# Side-chain recognition between a minibinder and a SleB domain protein

The target is a bacterial cell wall hydrolase SleB domain-containing protein: MTSKQILKHFEDEADYERQVDILARTLYGEARGEPPEGAEAVASVIMNRVLRGRRRRNGYWWGETVEEVCQKPWQFSCWNEDDPNRDKIEKVGPGNPIFDRCLWVARRAVDRKLKDRTFGATHYHAMGIDPHWAFGREACALIGHHLFYNDVE

The starting design is a minibinder of 65 residues: MSPAEERKIYLNAYANALKQAGEDLIEQIADIKEKGGTQEEIEEAIEETFEYAEELRETLEEKIY

Backbone model:
């Protein structure tokens, strides 16, 4: 099964639409203030994590679906109960121009039609933040207001 | 950041991505074999990795040239 087949392997149409919706809400929470290429880069990170989990013999701790990756505790803060964005990502819907763009990016990412400009990055952080895992590493891309890394375990 | 420093960053990013793709392919082949997969499935995984590597090179060229 190719990576395209693996990433498009959904139980049914409702499962596909759920993965697209979750990705779009994650982009809304993580990147709604970014230029279009910034939202695309965050989507790429999420899809790179899904791919790593699906290719590995015993999976990977990030998860193997968009839902699992995005909602893994403490990975994307917008899904944390006390995050200021939690209510926003749950209440936003189609017809909101920013969310509609997130939906467009998410659908292309899930369909594997989105170009990855991050060199396979699996991690990112906002400029001005110094997470311990980034210490001593060089970002592989700066897109929008985020630094991306492809060499983190 | 100077143009020369930027190019070095992109070259390092490219090299890291290729290394990661190779490691992922090794794991994918092992998974296919463990689950009783076919030689055709292994060949498809290899071809996909080559396609990804070509995309990485195209991205590098866009950043450098």
């Amino acid at each position: 099964m190719t990576s395209k087949q693996i990433l498009k392997h959904f139980e049914d149409e409702a499962d596909y639409e759920r993965q697209v919706d979750i990705l779009a809400r994650t982009l809304y929470g993580e990147a709604r203030g970014e230029p279009p290429e910034g939202a695309e880069a965050v989507a790429s990170v999420i899809m790179n994590r899904v791919l790593r989990g699906r290719r590995r013999r015993n999976g990977y701790w990030w998860g193997e679906t968009v839902e699992e990756v995005c909602q893994k505790p403490w990975q994307f803060s917008c899904w944390n109960e006390d995050d200021p964005n939690r209510d926003k990502i749950e209440k936003v819907g189609p017809g909101n121009p920013i969310f509609d763009r997130c939906l467009w990016v998410a659908r292309r990412a899930v369909d594997r039609k989105l170009k990855d400009r991050t060199f396979g990055a699996t991690h990112y952080h906002a400029m001005g933040i110094d997470p311990h895992w980034a210490f001593g590493r060089e970002a592989c891309a700066l897109i929008g207001h985020h630094l991306f890394y492809n060499d983190v375990e | 950041m100077s143009p020369a420093e930027e190019r070095k960053i992109y070259l390092n990013a490219y090299a890291n991505a290729l290394k990661q793709a190779g490691e992922d392919l090794i794991e994918q082949i092992a998974d296919i074999k463990e689950k009783g997969g076919t030689q055709e499935e292994i060949e498809e995984a290899i071809e996909e990795t080559f396609e990804y590597a070509e995309e990485l090179r195209e991205t590098l060229e866009e950043k450098i040239y």

The site consists largely of loops. At the start, target Phe119 is surrounded by binder Tyr10, Ala13, Tyr14 and Ala17 from helix 1 and Leu56 and Thr59 from helix 2. Nearby, target Glu138, Cys140 and Asn150 meet helix 1. Much of the remaining surface is basic, and target Arg52, Arg55, Arg56, Arg57 and Lys115 form salt bridges with acidic binder residues.

Every structure and binding outcome described here comes from computational prediction, not measurement. Each mutant is made from and compared with the working design, the best design up to that point.

## 1. Tyr52Pro

For Tyr52Pro, the model expects binding to fall sharply. Binder Tyr52, in helix 2, only grazes target Asp116, Phe119 and Gly120, yet with proline the binder cannot be placed reliably. Proline lacks the amide hydrogen that a helix needs, so a disturbed helix is a plausible cause. Tyrosine stays.

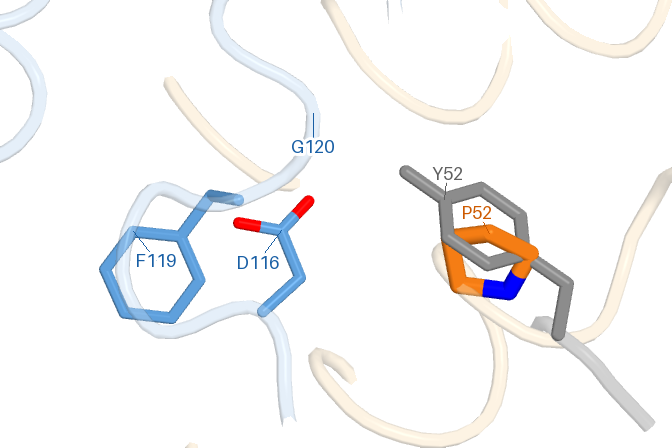
Tyr52Pro is shown with target Asp116, Phe119 and Gly120, the old side chain in gray, the new in orange and the target residues in blue. In every panel, a dashed line is a polar contact in that particular model; the text follows the consensus of the predictions, so the two can differ.

## 2. Glu44Lys

Glu44Lys is likely neutral for binding, relative to the working design. Binder Glu44, in helix 2, brushes target Gln5, while lysine finds no lasting partner. Elsewhere, binder Asn16 gains a hydrogen bond to target Asn150. Position 44 seems too peripheral for its charge to matter, and the substitution is not kept.

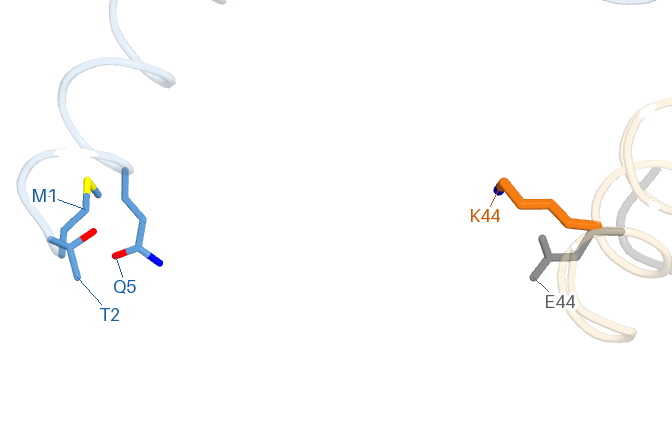
Glu44Lys is shown with target Met1, Thr2 and Gln5.

## 3. Glu41Val

If Glu41Val were made, binding would probably be much the same. Binder Glu41, also in helix 2, has no stable contact with the target, and valine only skims target Thr2 and Gln5. Binder Thr59 gains packing against target Arg117, without evident benefit. The working design is unchanged.

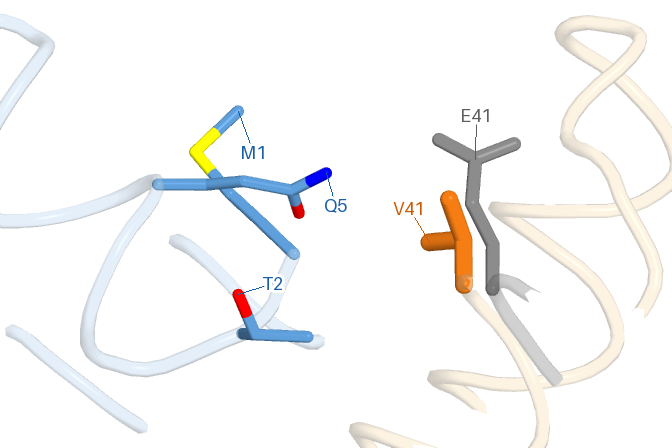
Glu41Val is shown with target Met1, Thr2 and Gln5.

## 4. Glu41Lys

For the Glu41Lys mutant, the predicted affinity holds steady. Neither glutamate nor lysine engages the target persistently, which may explain why a positive charge is tolerated here despite the basic site. Glutamate is retained.

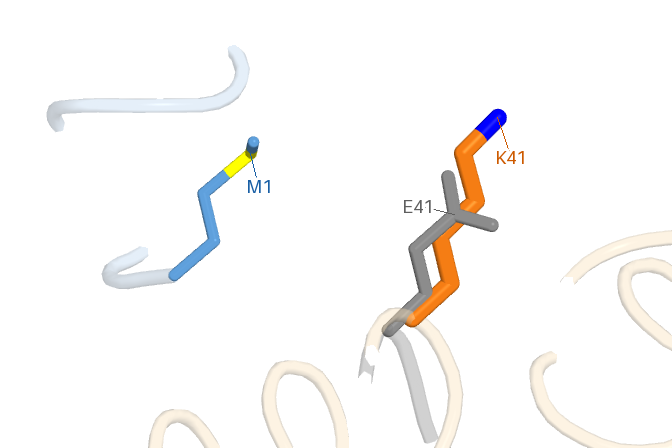
Glu41Lys is shown with target Met1.

## 5. Ala13Leu

For Ala13Leu, the model expects a large drop in binding. Binder Ala13, in helix 1, lies against target Phe119 and Cys140 and makes a backbone hydrogen bond to target Asn150. With leucine, no dependable arrangement of the complex emerges. The likely reason is steric: a methyl group fits where the helix approaches the target closely, and a larger group would force them apart. Alanine stays.

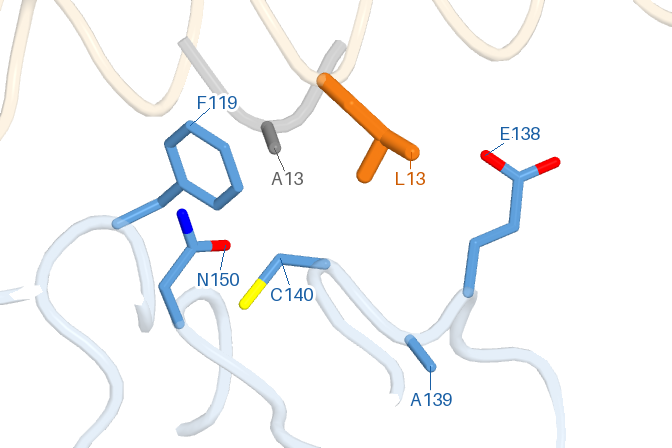
Ala13Leu is shown with target Phe119, Glu138, Ala139, Cys140 and Asn150.

## 6. Glu41Thr

Glu41Thr is likely to make little difference to binding. Threonine lightly touches target Thr2, whereas binder Glu41 has no regular partner. Acidic, basic, nonpolar and small polar side chains thus fare alike here, as expected at the margin of an interface. The starting sequence remains the working design.

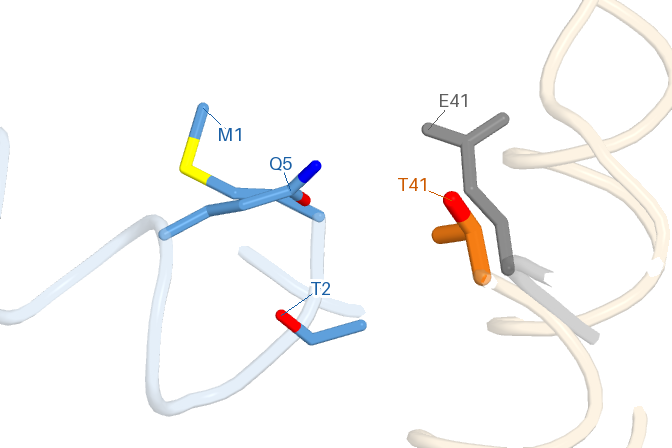
Glu41Thr is shown with target Met1, Thr2 and Gln5.

## 7. Gln20Asn

If Gln20Asn were made, binding would probably be improved. Binder Gln20, in helix 1, rests against target Arg52 and hydrogen bonds to it. Asparagine bonds instead to the backbone of target Asn150, and on helix 2 binder Tyr52 gains a hydrogen bond to the backbone of target Gly120.

Shortening the side chain by one methylene preserves the amide but changes its partner. Backbone groups are generally less mobile than an arginine side chain, so the new bonds may seat the binder more precisely. Gln20Asn is carried forward.

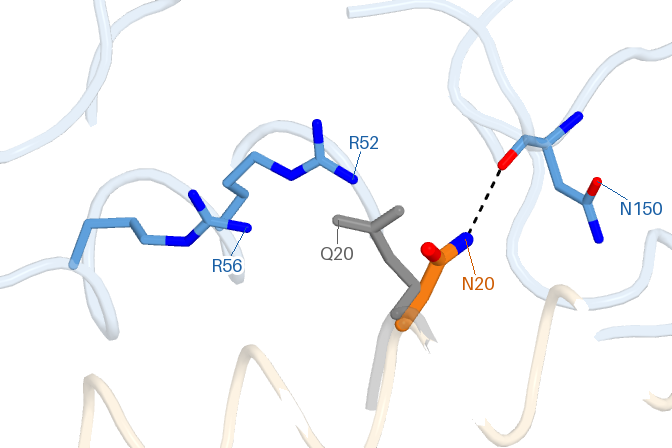
Gln20Asn is shown with target Arg52, Arg56 and Asn150.

## 8. Ala17Ile

For the Ala17Ile mutant, the computed affinity declines steeply. Both side chains contact target Phe119 from helix 1, but the surroundings change. Binder Ala13 loses its packing with target Phe119, binder Glu48 its salt bridge with target Arg112, and binder Tyr52 its bond to target Gly120.

New contacts from binder Asn16 to target Asn150 and from binder Leu56 to target Asp116 do not compensate. The bulky, β-branched isoleucine probably acts as a wedge, and it is not kept.

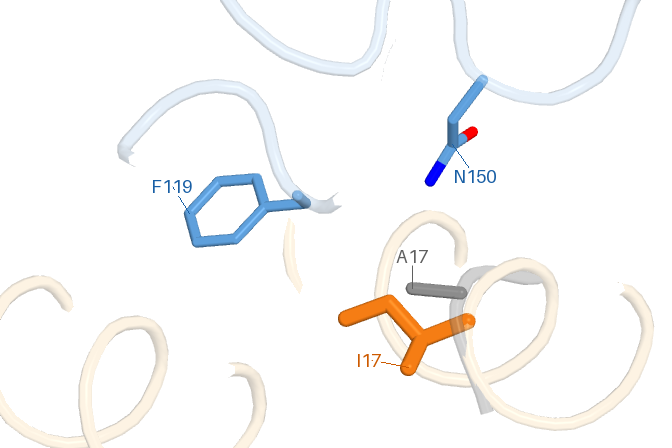
Ala17Ile is shown with target Phe119 and Asn150.

## 9. Glu44Ser

For Glu44Ser, the model expects binding to hold. In the current working design, binder Glu44 makes glancing contact with target Lys4, and serine has an equally faint one with target Thr2. Neither appears to contribute much, and glutamate stays.

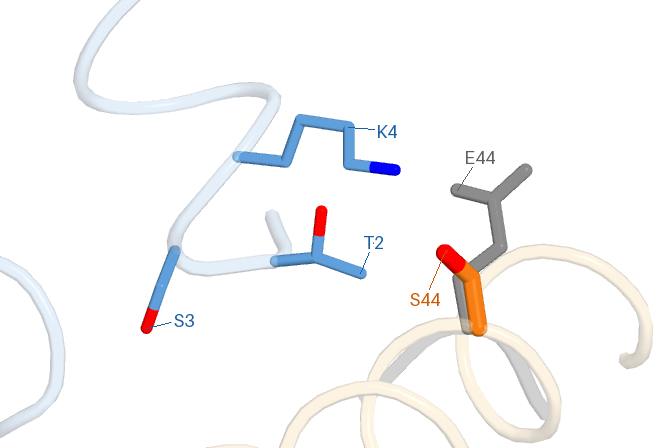
Glu44Ser is shown with target Thr2, Ser3 and Lys4.

## 10. Ala17Leu

Ala17Leu is likely detrimental to binding. Leucine keeps alanine's contact with target Phe119, and binder Leu60 now reaches that ring too. Binder Asn16 and Gln28 gain hydrogen bonds to target Asn150 and Arg55, respectively.

As with isoleucine, however, binder Glu48 loses its salt bridge with target Arg112 and binder Tyr52 its bond to target Gly120. The shared losses suggest that bulk at position 17 displaces helix 2. Leucine may cost less than isoleucine because it branches farther from the backbone. Alanine is retained.

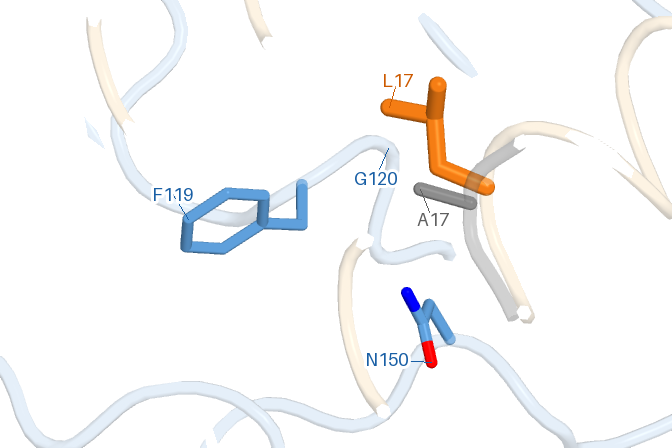
Ala17Leu is shown with target Phe119, Gly120 and Asn150.

## 11. Thr59Val

With Thr59Val, binding would probably be strengthened. Binder Thr59, in helix 2, lies against target Arg117 and Phe119, and valine extends this packing to target Lys115. One turn away, binder Glu55 gains contact with the same lysine and a hydrogen bond to the backbone of target Asp116.

Valine has nearly the shape of threonine, with a methyl in place of the hydroxyl. That plausibly suits a surface formed by an aromatic ring and the hydrocarbon stems of lysine and arginine. Thr59Val joins Gln20Asn in the working design.

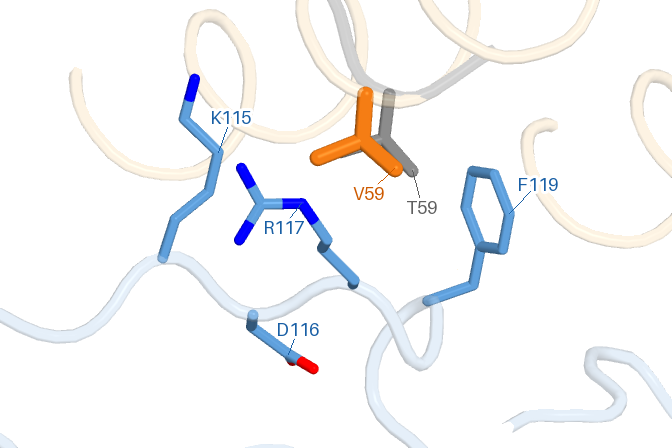
Thr59Val is shown with target Lys115, Asp116, Arg117 and Phe119.

## 12. Ala17Gly

For the Ala17Gly mutant, the modelled affinity is essentially unchanged. The packing of binder Ala17 against target Phe119 gives way to faint contact with target Phe119 and Asn150. Taken with isoleucine and leucine, this suggests that smallness matters more here than the methyl contact itself. Alanine stays.

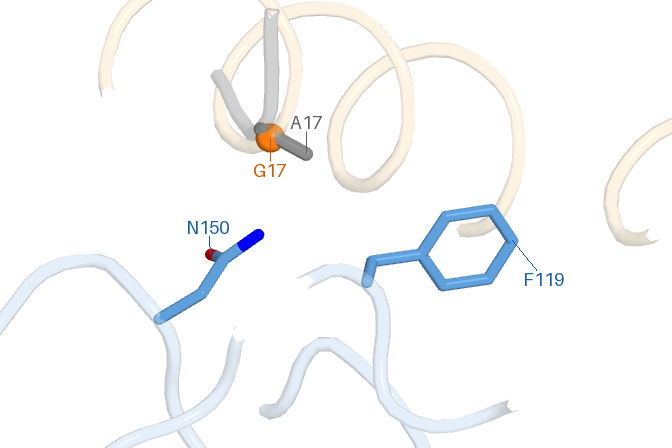
Ala17Gly is shown with target Phe119 and Asn150.

## 13. Leu60Tyr

For Leu60Tyr, the model expects binding to stay level. Binder Leu60, in helix 2, scarcely reaches target Phe119, whereas tyrosine settles against it. The contacts do not explain why the fuller packing brings no advantage, and the substitution is set aside.

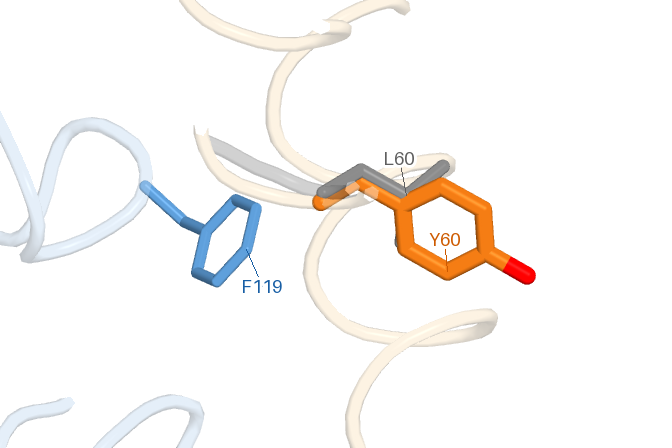
Leu60Tyr is shown with target Phe119.

## 14. Glu55Arg

Relative to the working design, Glu55Arg is likely to weaken binding. Binder Glu55, in helix 2, lies along target Lys115 and bonds to the backbone of target Asp116. Arginine gives up these contacts and brings its positive charge close to target Arg112, while binder Glu58 loses its salt bridge with target Lys115.

Binder Gln28 and Glu41 gain hydrogen bonds to target Met1 and Gln5, respectively, but repulsion and the loosened hold on the loop presumably outweigh them. Glutamate is retained.

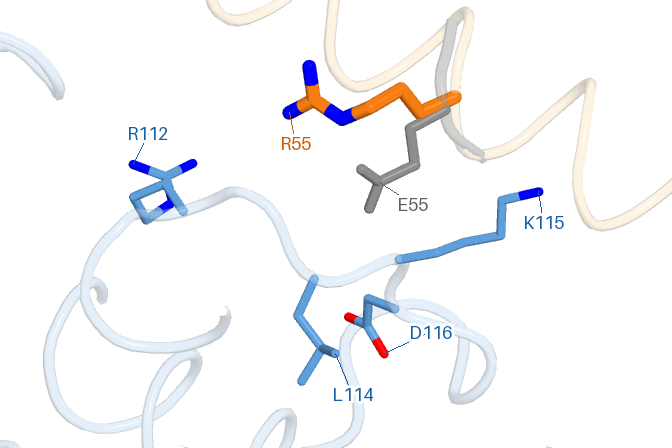
Glu55Arg is shown with target Arg112, Leu114, Lys115 and Asp116.

## 15. Gln28Val

If Gln28Val were made, binding would probably be unaffected. Binder Gln28, in helix 1, packs against target Arg55, and their backbones share a hydrogen bond. Valine keeps only the packing. Meanwhile, binder Asp24 gains a salt bridge with target Arg55, and binder Glu27 bonds to the backbone of target Arg57. These changes may cancel out, and the substitution is not kept.

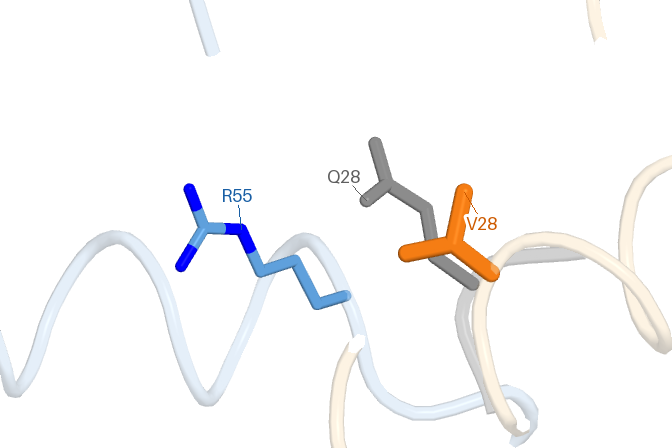
Gln28Val is shown with target Arg55.

## 16. Asp31Val

For the Asp31Val mutant, the predicted affinity stays about the same. Aspartate and valine both lie against target Arg57 from helix 1, so the negative charge appears dispensable. Binder Gln28 loses its backbone bond with target Arg55, and binder Ala30 its contact with target Arg57, at no apparent cost. Aspartate stays.

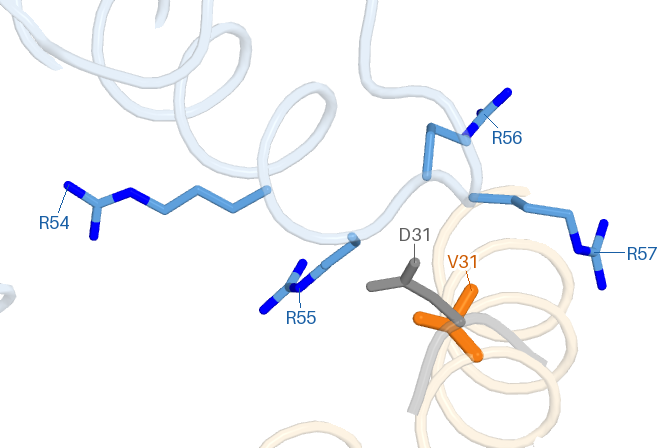
Asp31Val is shown with target Arg54, Arg55, Arg56 and Arg57.

## 17. Leu56Trp

For Leu56Trp, the model expects little change in binding. Binder Leu56, in helix 2, contacts target Phe119. Tryptophan preserves this, reaches target Gly120 and hydrogen bonds to target Asp116. Binder Asp24 gains packing with target Arg52 and Arg55, as does binder Tyr52 with target Leu51.

In exchange, binder Tyr52 loses its hydrogen bonds to target Asp116 and Gly120, and binder Glu27 its salt bridge with target Arg57. The indole seems to take over its neighbor's partners with no net gain. Leucine is retained.

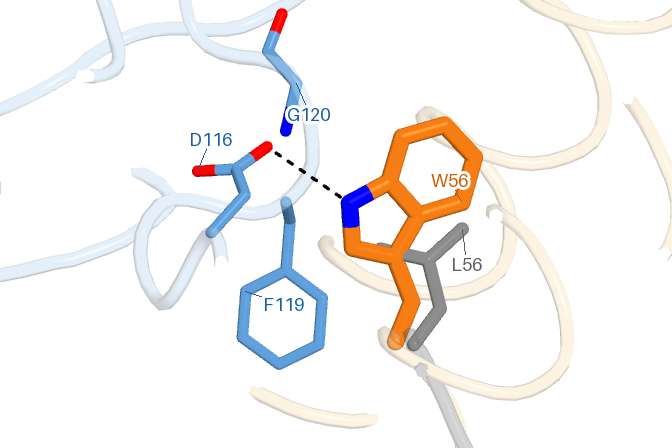
Leu56Trp is shown with target Asp116, Phe119 and Gly120.

## 18. Glu27Tyr

Glu27Tyr is likely neutral for binding. Binder Glu27, in helix 1, rests on target Arg56 and forms a salt bridge with target Arg57, and tyrosine keeps only the former contact. Binder Ala30 also loses touch with target Arg57, while binder Asp24 gains packing against target Arg52. The salt bridge may be worth little, as is common where water competes for the charges. The substitution is not kept.

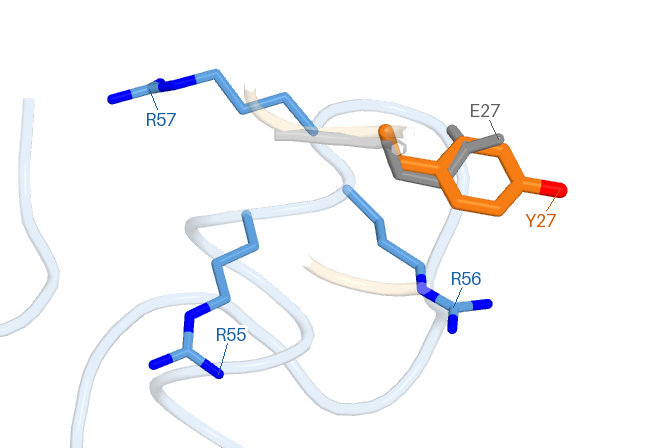
Glu27Tyr is shown with target Arg55, Arg56 and Arg57.

## The resulting design

The best design overall is Gln20Asn/Thr59Val: MSPAEERKIYLNAYANALKNAGEDLIEQIADIKEKGGTQEEIEEAIEETFEYAEELREVLEEKIY

It is predicted to bind far better than the starting design, and its interface is modelled with confidence.

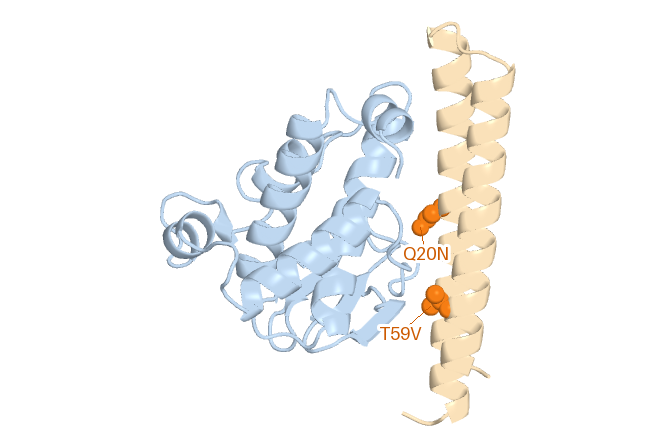
The whole final complex is shown with the target in pale blue, the binder in pale orange and the Gln20Asn/Thr59Val side chains as orange spheres.

## What this target wants from a binder

The predictions favor a close, nonpolar fit around target Phe119, supplied by binder Ala13, Tyr14, Ala17, Leu56 and Val59. Positions 13 and 17 should be small, with alanine at the first and alanine or glycine at the second. Valine is preferred to threonine at 59. Positions 56 and 60 accept aromatic rings without predicted gain.

Around this core, the favored design hydrogen bonds to the target's backbone. Binder Asn16 and Asn20 reach target Asn150, binder Tyr52 reaches target Gly120, and binder Glu55 reaches target Asp116. At position 20, the shorter amide is preferred.

Acidic residues complement the basic rim. Binder Asp24, Glu48, Glu58 and Glu62 all form modelled salt bridges, although no mutant tests them directly. Binder positions 27, 28, 31, 41 and 44 tolerate the substitutions tried.

The predictions argue against bulk at binder positions 13 and 17, proline within helix 2 at position 52, and a positive side chain at position 55, where it would face target Arg112.